Refining a nanobody against a Bacteroidota endonuclease

The starting design is a 116-residue nanobody (VHH) modelled against an endonuclease from Bacteroidota, whose sequence here may cover just one domain.

Target: MSHYVYIIQSLIDFSFYKGYSADPVKRLKQHNEGDCHYSSTKTPWKLVYVELCNSKPEALKREKALKKYSHAQIENLIASSKNIIRKFISN

Starting design: EVQLVESGGGLVQAGGSLGLSCSASGLSISSETMGWYRQAPGKQREFVARITTSGKTHYADTVKGRFTISRDNAKNTVYLQMNSLKPEDTAVYYCSSVGLLGEVYWGQGTLVTVSS

Co-folded model of the target and the binder:
């Protein structure tokens, strides 16, 4: 079972949401269908970052850390080699 | 090429009704979450309504009970029926589509002006 932290960006206000999932693509769909209360008014969302973690505890710790990152730190992270988003989305 | 084209915008008096439509080409809306958004001058684009592939609908609090979103997958078209219009509803209305992988397309918008 894979453990991912992910970041999505609102296309309305460009804010970031940080989360944990075994399936970031399915989780994105749930956000965009309005199934998540806090995110439903900020749809649509775009997946911008995925990072593989070795375990669920590691992923939860990483998620908590990412929630403290500034907007600029998140932009740098998105551009970094840690981002494996290309494995989840293509052209 | 994917295109979303809104139509039906115009000038209407407060209390009136207006129906918008959004025709899609280059994709099938049957696998898309479709939505309507609006942007008034000097304001951020805001959510109005959404309809999922299964037909589940969601509305902004400011339009609940007055606006209805619907889809016709056979015509590749999504609609927004706007009733009991208020001057605060004046905006450019945009159609959107959201695919499985988060692919988002926007229309060019149609202007709705509600006069008092």
């Amino acid at each position: 079972m894979s453990h991912y932290v992910y970041i999505i960006q609102s296309l309305i206000d460009f804010s970031f949401y940080k989360g944990y999932s075994a399936d970031p693509v399915k989780r994105l769909k749930q956000h965009n269908e309005g199934d998540c209360h806090y995110s439903s008014t900020k749809t649509p969302w775009k997946l911008v970052y995925v990072e593989l973690c070795n375990s669920k505890p590691e992923a939860l710790k990483r998620e908590k850390a990412l929630k403290k990152y500034s907007h600029a730190q998140i932009e740098n992270l998105i551009a970094s080699s840690k981002n494996i988003i290309r494995k989840f989305i293509s052209n | 090429e994917v295109q979303l084209v809104e139509s039906g915008g115009g000038l209407v008096q407060a209390g009136g009704s207006l129906g918008l439509s959004c025709s899609a080409s280059g994709l099938s809306i049957s696998s898309e979450t479709m939505g309507w958004y609006r942007q008034a001058p000097g304001k951020q684009r805001e959510f109005v309504a959404r309809i999922t592939t299964s037909g589940k609908t969601h509305y902004a609090d400011t339009v609940k009970g007055r606006f209805t979103i619907s889809r016709d997958n056979a015509k590749n078209t999504v609609y927004l029926q706007m009733n009991s219009l208020k001057p605060e509803d004046t905006a450019v209305y945009y159609c959107s589509s959201v695919g499985l992988l988060g692919e988002v397309y926007w229309g060019q918008g149609t202007l709705v002006t509600v006069s008092s």

All structures and changes in binding described here come from computation, not measurement. Residues are numbered sequentially along each chain, without an antibody numbering scheme.

The nanobody leans on its framework as well as its loops. Framework residues Tyr37, Gln44, Arg45 and Trp106 cover the target's loop residues Ile12, Asp13, Thr43 and Pro44, with Tyr37 hydrogen bonding to Thr43. In CDR2, Arg50 hydrogen bonds to the target's Ser40 and Thr43, Thr52 rests on its Glu33, and Lys56 pairs with its Asp35. In CDR3, Val98, Leu100 and Val104 meet the target's Leu11, Lys29, Asn32 and Pro44. Each trial makes substitutions in the template, meaning the best binder so far.

1. Lys56 in CDR2 forms a salt bridge with the target's Asp35, and Leu100 in CDR3 lies against its Lys29. Can you say whether Lys56 to Arg with Leu100 to Asp raises predicted binding? Result: It does, and this becomes the template. Arg56 bridges to both Glu33 and Asp35, while Asp100 keeps the packing on Lys29 and adds a salt bridge. Better charge pairing is the likely reason, though the two substitutions cannot be credited separately.

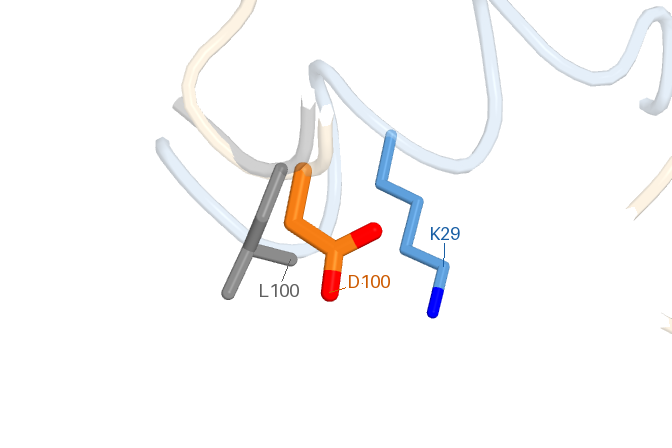
Leu100 to Asp beside the target's Lys29, with the old side chain in gray, the new one in orange and target residues in blue. The close-ups each come from a single predicted structure, whose polar contacts are dashed; only those that persist from model to model count as bonds in the text.

2. His58 in CDR2 hydrogen bonds to the backbone of the target's Glu33 and touches Gly34. Does His58 to Asn leave predicted binding unchanged? Result: No, it goes up, and Asn58 joins the template. The smaller side chain only grazes those residues, while the binder's Trp106 gains contact with the target's Ile12. The binder may settle more comfortably, but the local contacts do not explain the gain.

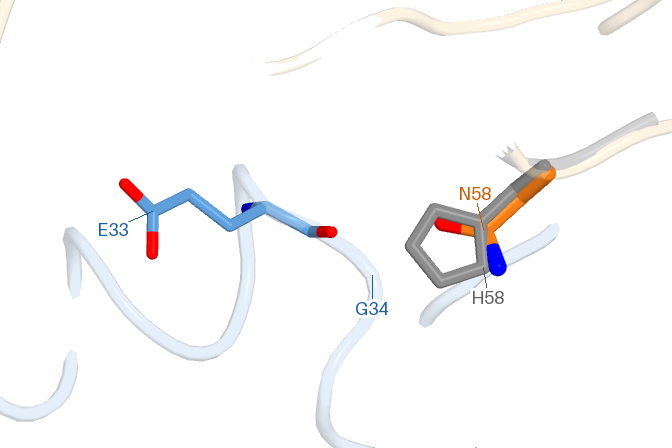
His58 to Asn near the target's Glu33 and Gly34.

3. Arg50 in CDR2 hydrogen bonds to the target's Thr43 and the backbones of Asn32 and Ser40, and lies along Glu33 and Gly34. Thr52 also touches Glu33. In your opinion, does Arg50 to Lys with Thr52 to Ser push predicted affinity up or down? Result: Down, by a large margin, and no reliable binding pose emerges. Lysine keeps the charge but lacks arginine's broad array of hydrogen bond donors, which may matter here, although Ser52 could contribute too.

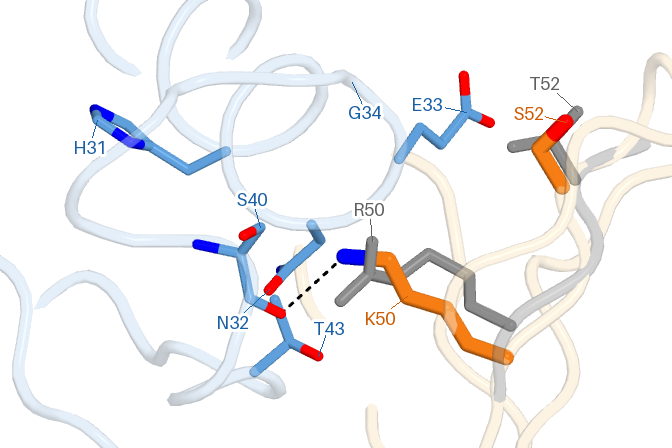
Arg50 to Lys and Thr52 to Ser, with the target's Asn32, Glu33, Gly34, Ser40 and Thr43.

4. In the current template, Arg56 holds a salt bridge to the target's Asp35. Can you say whether Arg56 to Asn raises predicted binding? Result: It doesn't; it lowers it. Asn56 makes no lasting contact, and the binder's Trp106 loses the target's Ile12. A short, neutral side chain probably lacks both the reach and the charge this acidic spot favors.

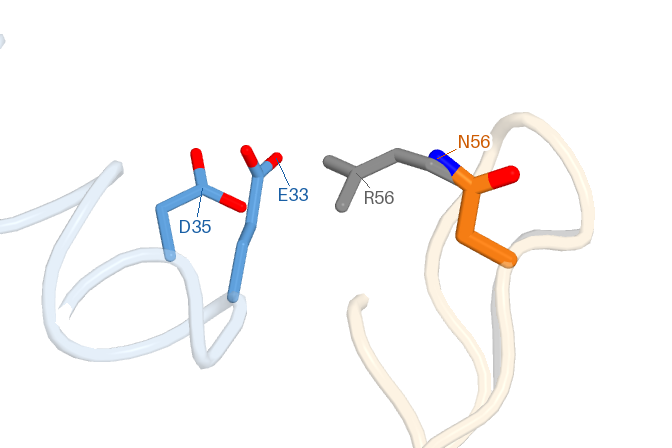
Arg56 to Asn near the target's Glu33 and Asp35.

5. Arg50 links the target's Asn32, Ser40 and Thr43, while Leu101 in CDR3 only brushes its Val25, Leu28 and Ile89. Does Arg50 to Thr with Leu101 to Met leave predicted binding unchanged? Result: No, it falls steeply, and the binder cannot be placed with confidence. Threonine is probably too short to span arginine's partners, though the effect of Met101 is not isolated.

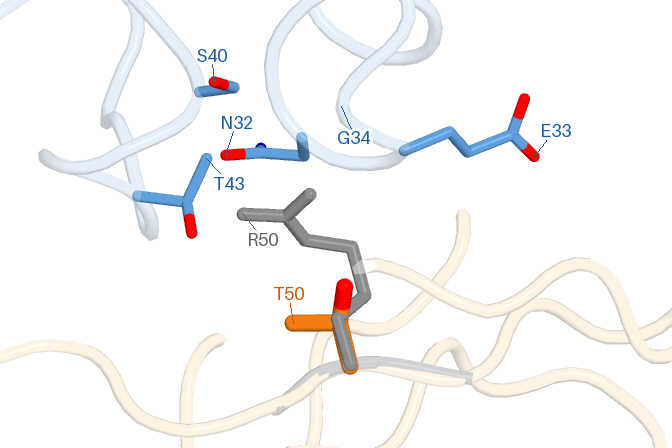
Arg50 to Thr, laid onto the template's pose, with the target's Asn32, Glu33, Ser40 and Thr43.

6. Arg56 pairs with the target's Asp35, and Val98 in CDR3 nestles against its Asn32 and Pro44. Which way do you think Arg56 to Tyr with Val98 to Gln moves predicted affinity? Result: Sharply down, with no dependable pose. Tyrosine cannot form the salt bridge, and glutamine puts a longer, polar group where a compact hydrophobic one sits. Either could be responsible.

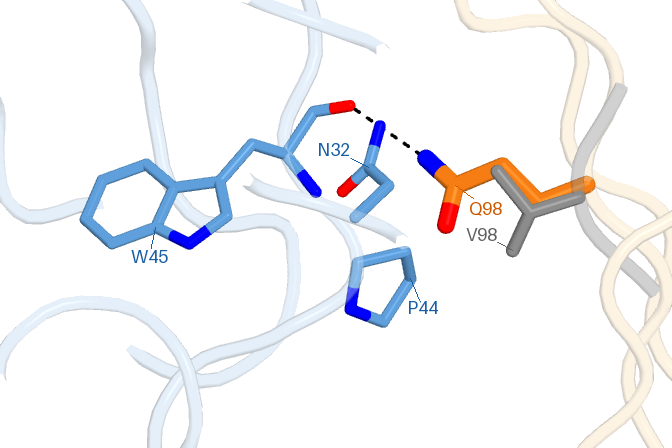
Val98 to Gln beside the target's Asn32, Pro44 and Trp45.

7. Arg50 combines packing on the target's Glu33, Gly34 and Thr43 with its hydrogen bonds. Can you say whether Arg50 to Phe alone raises predicted binding? Result: It doesn't; binding weakens in the model. The ring still covers Glu33 and Gly34 but makes no hydrogen bonds. The binder's Asn58 picks up the target's Ser40 backbone, while its Trp106 loses Ile12. Bulk apparently cannot replace arginine's polar network.

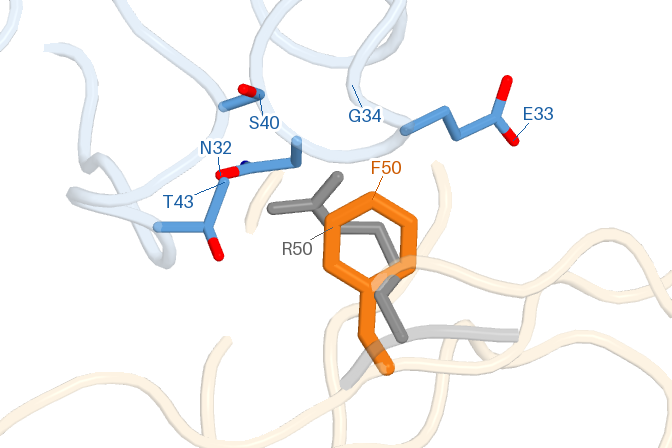
Arg50 to Phe among the target's Asn32, Glu33, Gly34, Ser40 and Thr43.

8. In CDR3, Asp100 forms a salt bridge with the target's Lys29, and Gly102 skims its Leu28, Asn32 and Trp45. Does Asp100 to Ser with Gly102 to Tyr leave predicted binding unchanged? Result: No, it drops a long way. Ser100 gives up Lys29 and scarcely reaches the target's Val25. Tyr102 packs against Val25 and Leu28, but the binder's Arg50 loses Asn32 and Gly34. The missing salt bridge and a shift caused by the ring are both plausible reasons.

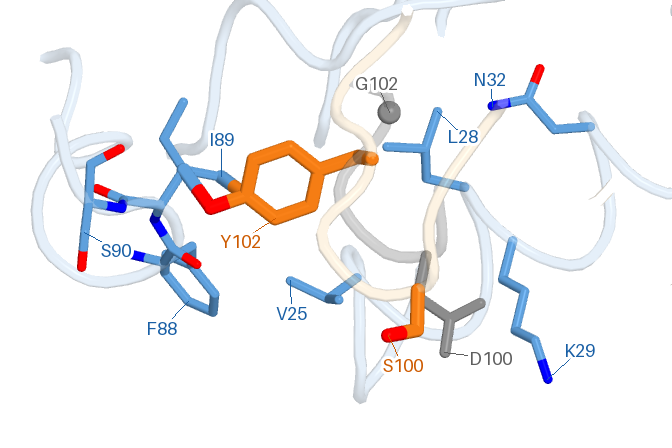
Gly102 to Tyr and Asp100 to Ser, with the target's Val25, Leu28, Lys29 and Asn32.

9. The binder's Thr33 in CDR1 lightly touches the target's Asn32 and Glu33, and Thr52 rests on that same glutamate. Would you expect Thr33 to Ser with Thr52 to Pro to push predicted affinity up or down? Result: Down. Both positions keep their contacts, but the binder's Phe47 and Trp106 lose the target's Thr41 and Ile12, respectively. Proline may strain CDR2 and tilt the binder, though the contacts leave the cause open.

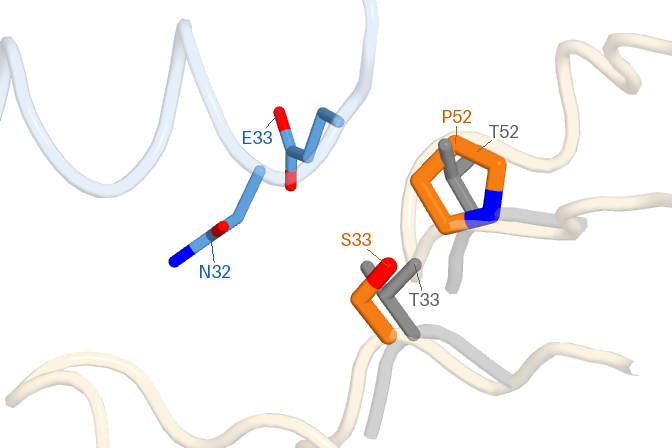
Thr52 to Pro and Thr33 to Ser beside the target's Asn32 and Glu33.

10. Leu101 and Gly102 make only glancing contacts around the target's Leu28. Can you say whether Leu101 to Arg with Gly102 to Ser raises predicted binding? Result: It doesn't; it lowers it. Arg101 finds no steady partner, and Ser102 presses on Leu28. The binder's Arg50 again loses the target's Asn32 and Gly34, and Asp100 no longer packs against Lys29. The echo of trial 8 suggests that a side chain at 102 disturbs the fit.

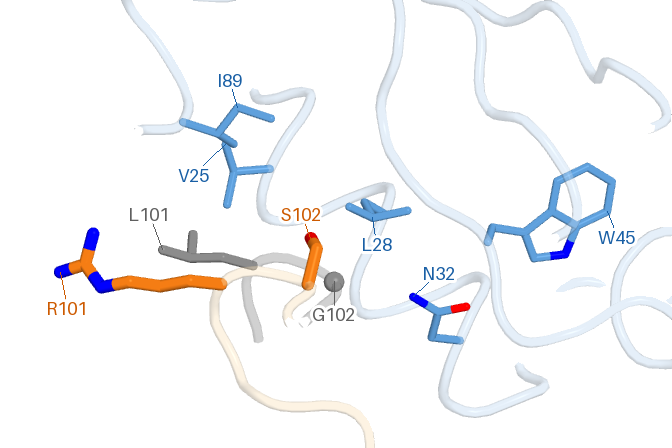
Gly102 to Ser and Leu101 to Arg, with the target's Val25, Leu28 and Asn32.

11. Thr52 lies against the target's Glu33, and Leu101 is at the fringe of its Val25, Leu28 and Ile89. Does Thr52 to Val with Leu101 to Arg leave predicted binding unchanged? Result: No, it goes up, and both substitutions enter the template. Val52 keeps the Glu33 contact, and Arg101 now packs against Val25. Valine preserves threonine's branched shape and may suit the glutamate's nonpolar stem, but either substitution could supply the gain. Arg101 is evidently acceptable here, which casts more suspicion on Ser102 in trial 10.

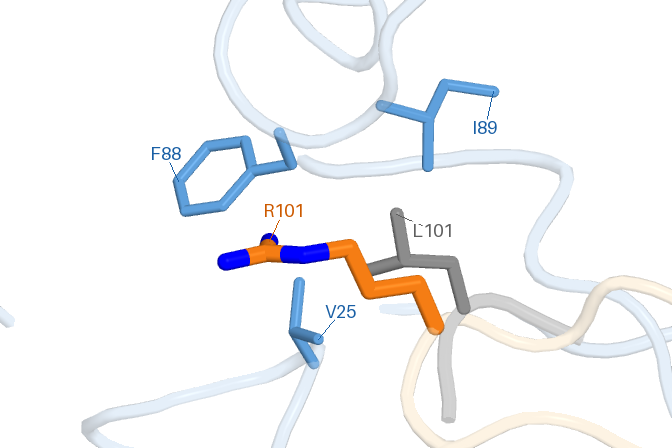
Leu101 to Arg near the target's Val25, Phe88 and Ile89.

12. Arg56 now hydrogen bonds to the target's Glu33 backbone as well as pairing with Asp35, and Asp100 pairs with its Lys29. In your view, does Arg56 to Pro with Asp100 to Thr send predicted affinity up or down? Result: Far down. Pro56 has no stable contact, and Thr100 touches Lys29 without a charge to match it. Losing both salt bridges is the likely cause.

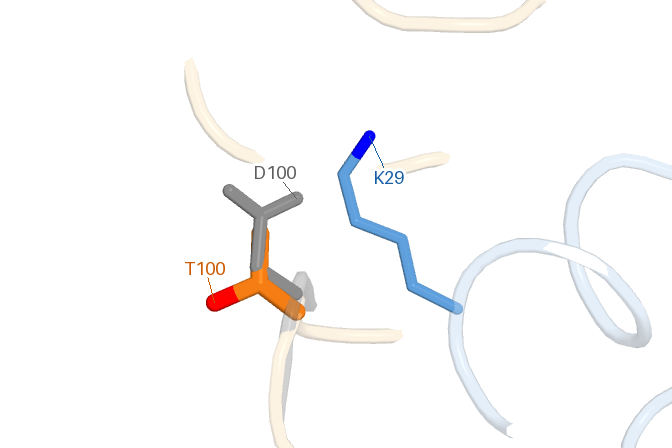
Asp100 to Thr beside the target's Lys29.

13. Arg50 hydrogen bonds to the target's Ser40 and Thr43, and Arg101 leans on its Val25. Can you say whether Arg50 to Lys with Arg101 to Phe raises predicted binding? Result: It doesn't; it lowers it greatly, leaving no trustworthy pose. Lys50 has now fared this way with two different partner substitutions, suggesting that positive charge alone is not enough at this position.

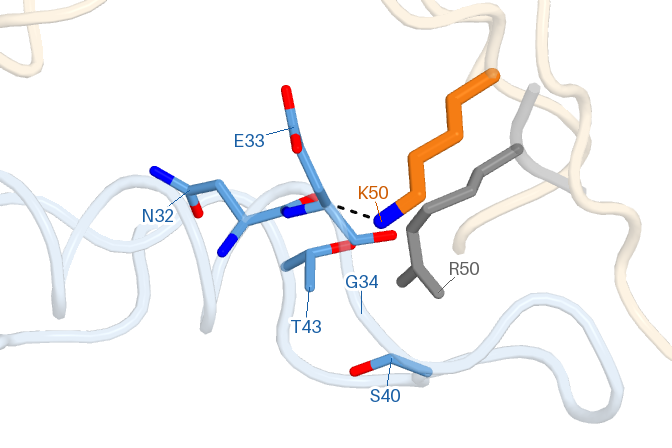
Arg50 to Lys among the target's Asn32, Glu33, Gly34, Ser40 and Thr43.

14. Val52 touches the target's Glu33, and Gly102 sits just within reach of its Leu28 and Asn32. Does Val52 to Arg with Gly102 to Ile leave predicted binding unchanged? Result: No, it falls heavily. Arg52 bonds to the Glu33 backbone and Asp35, but the binder's Arg56 loses those very interactions. Ile102 packs against the target's Leu28, Leu47 and Ile89, while the binder's Phe47 leaves the target's Thr41. The new contacts seem to displace established ones.

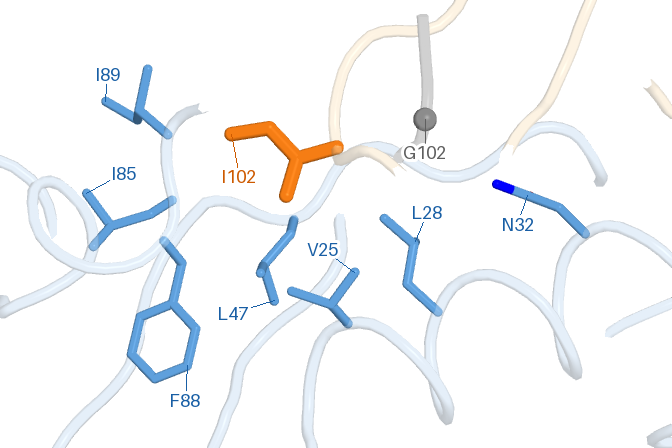
Gly102 to Ile with the target's Leu28, Leu47 and Ile89.

15. Val52 and Arg56 both engage the target's Glu33, and Arg56 also holds its Asp35. What is your guess for Val52 to Ala with Arg56 to Lys: predicted affinity up or down? Result: Down, and by a lot. Ala52 still touches Glu33 and Lys56 keeps the salt bridge, but the backbone hydrogen bond disappears, and the binder's Arg45 loses the target's Ile12. A looser hold around Glu33 may contribute, though these modest changes hardly explain so large a drop.

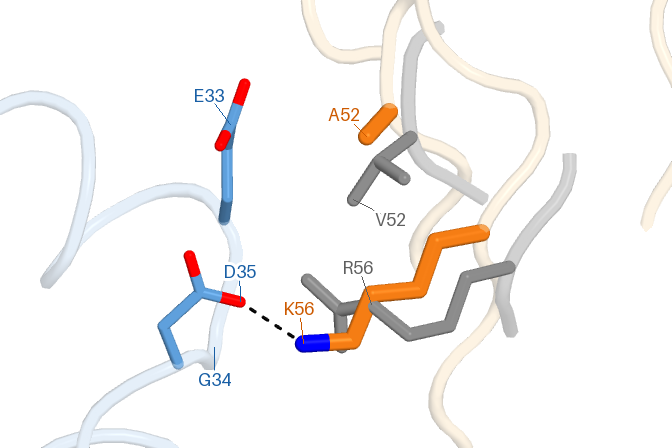
Arg56 to Lys and Val52 to Ala near the target's Glu33, Gly34 and Asp35.

16. Arg56 binds the target's Glu33 backbone and Asp35 side chain. Can you say whether Arg56 to Glu raises predicted binding? Result: It doesn't; it lowers it. Glu56 makes no persistent contact. As with Asn56, the salt bridge is gone, and here a negative charge probably adds repulsion from the two acidic residues.

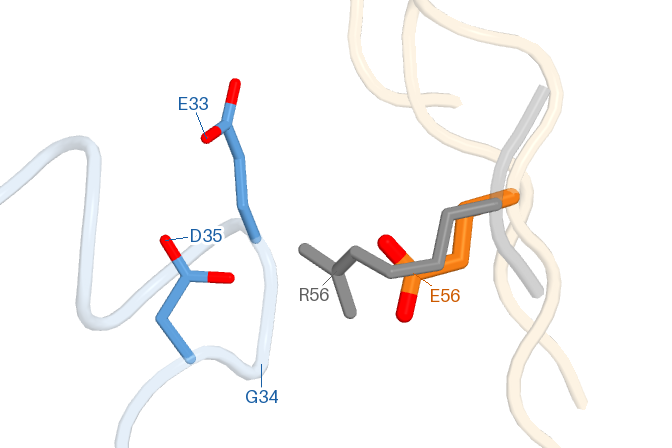
Arg56 to Glu near the target's Glu33, Gly34 and Asp35.

The best design is the template from trial 11, carrying Thr52 to Val, Lys56 to Arg, His58 to Asn, Leu100 to Asp and Leu101 to Arg. It is predicted to bind far better than the starting design, with a confidently modelled interface.

Final design: EVQLVESGGGLVQAGGSLGLSCSASGLSISSETMGWYRQAPGKQREFVARIVTSGRTNYADTVKGRFTISRDNAKNTVYLQMNSLKPEDTAVYYCSSVGDRGEVYWGQGTLVTVSS

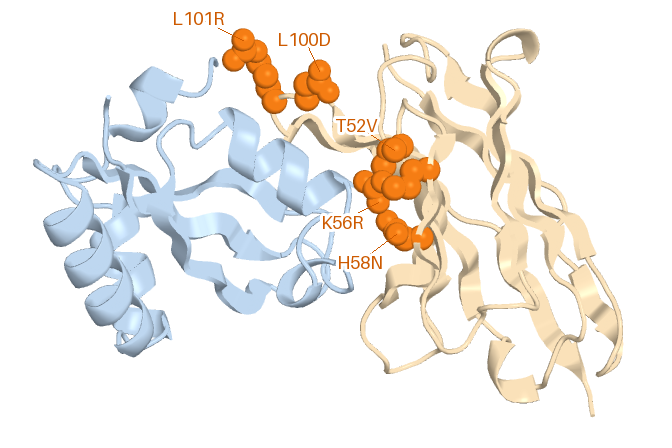
The whole final complex, with the target in pale blue, the binder in pale orange and the side chains that differ from the start as orange spheres.

For this target, the predictions favor arginine at binder position 50, where it hydrogen bonds to the target's Ser40 and Thr43, and arginine at 56, facing its Glu33 and Asp35. They favor aspartate at 100 opposite the target's Lys29, and asparagine over histidine at 58. Compact, branched Val52 and long Arg101 are supported only as a pair. The binder's Tyr37, Arg45, Phe47, Val98, Val104 and Trp106 supply packing, largely around the target's Ile12, Thr43 and Pro44, though only Val98 among them is varied.

The predictions argue against replacing Arg50, even with lysine, and against neutral or acidic residues at 56. They also disfavor removing the charge at 100 or adding a side chain at Gly102, although those substitutions never appear alone. Extra packing is expected to help little when it disturbs the arginines' hydrogen bonds and the salt bridges.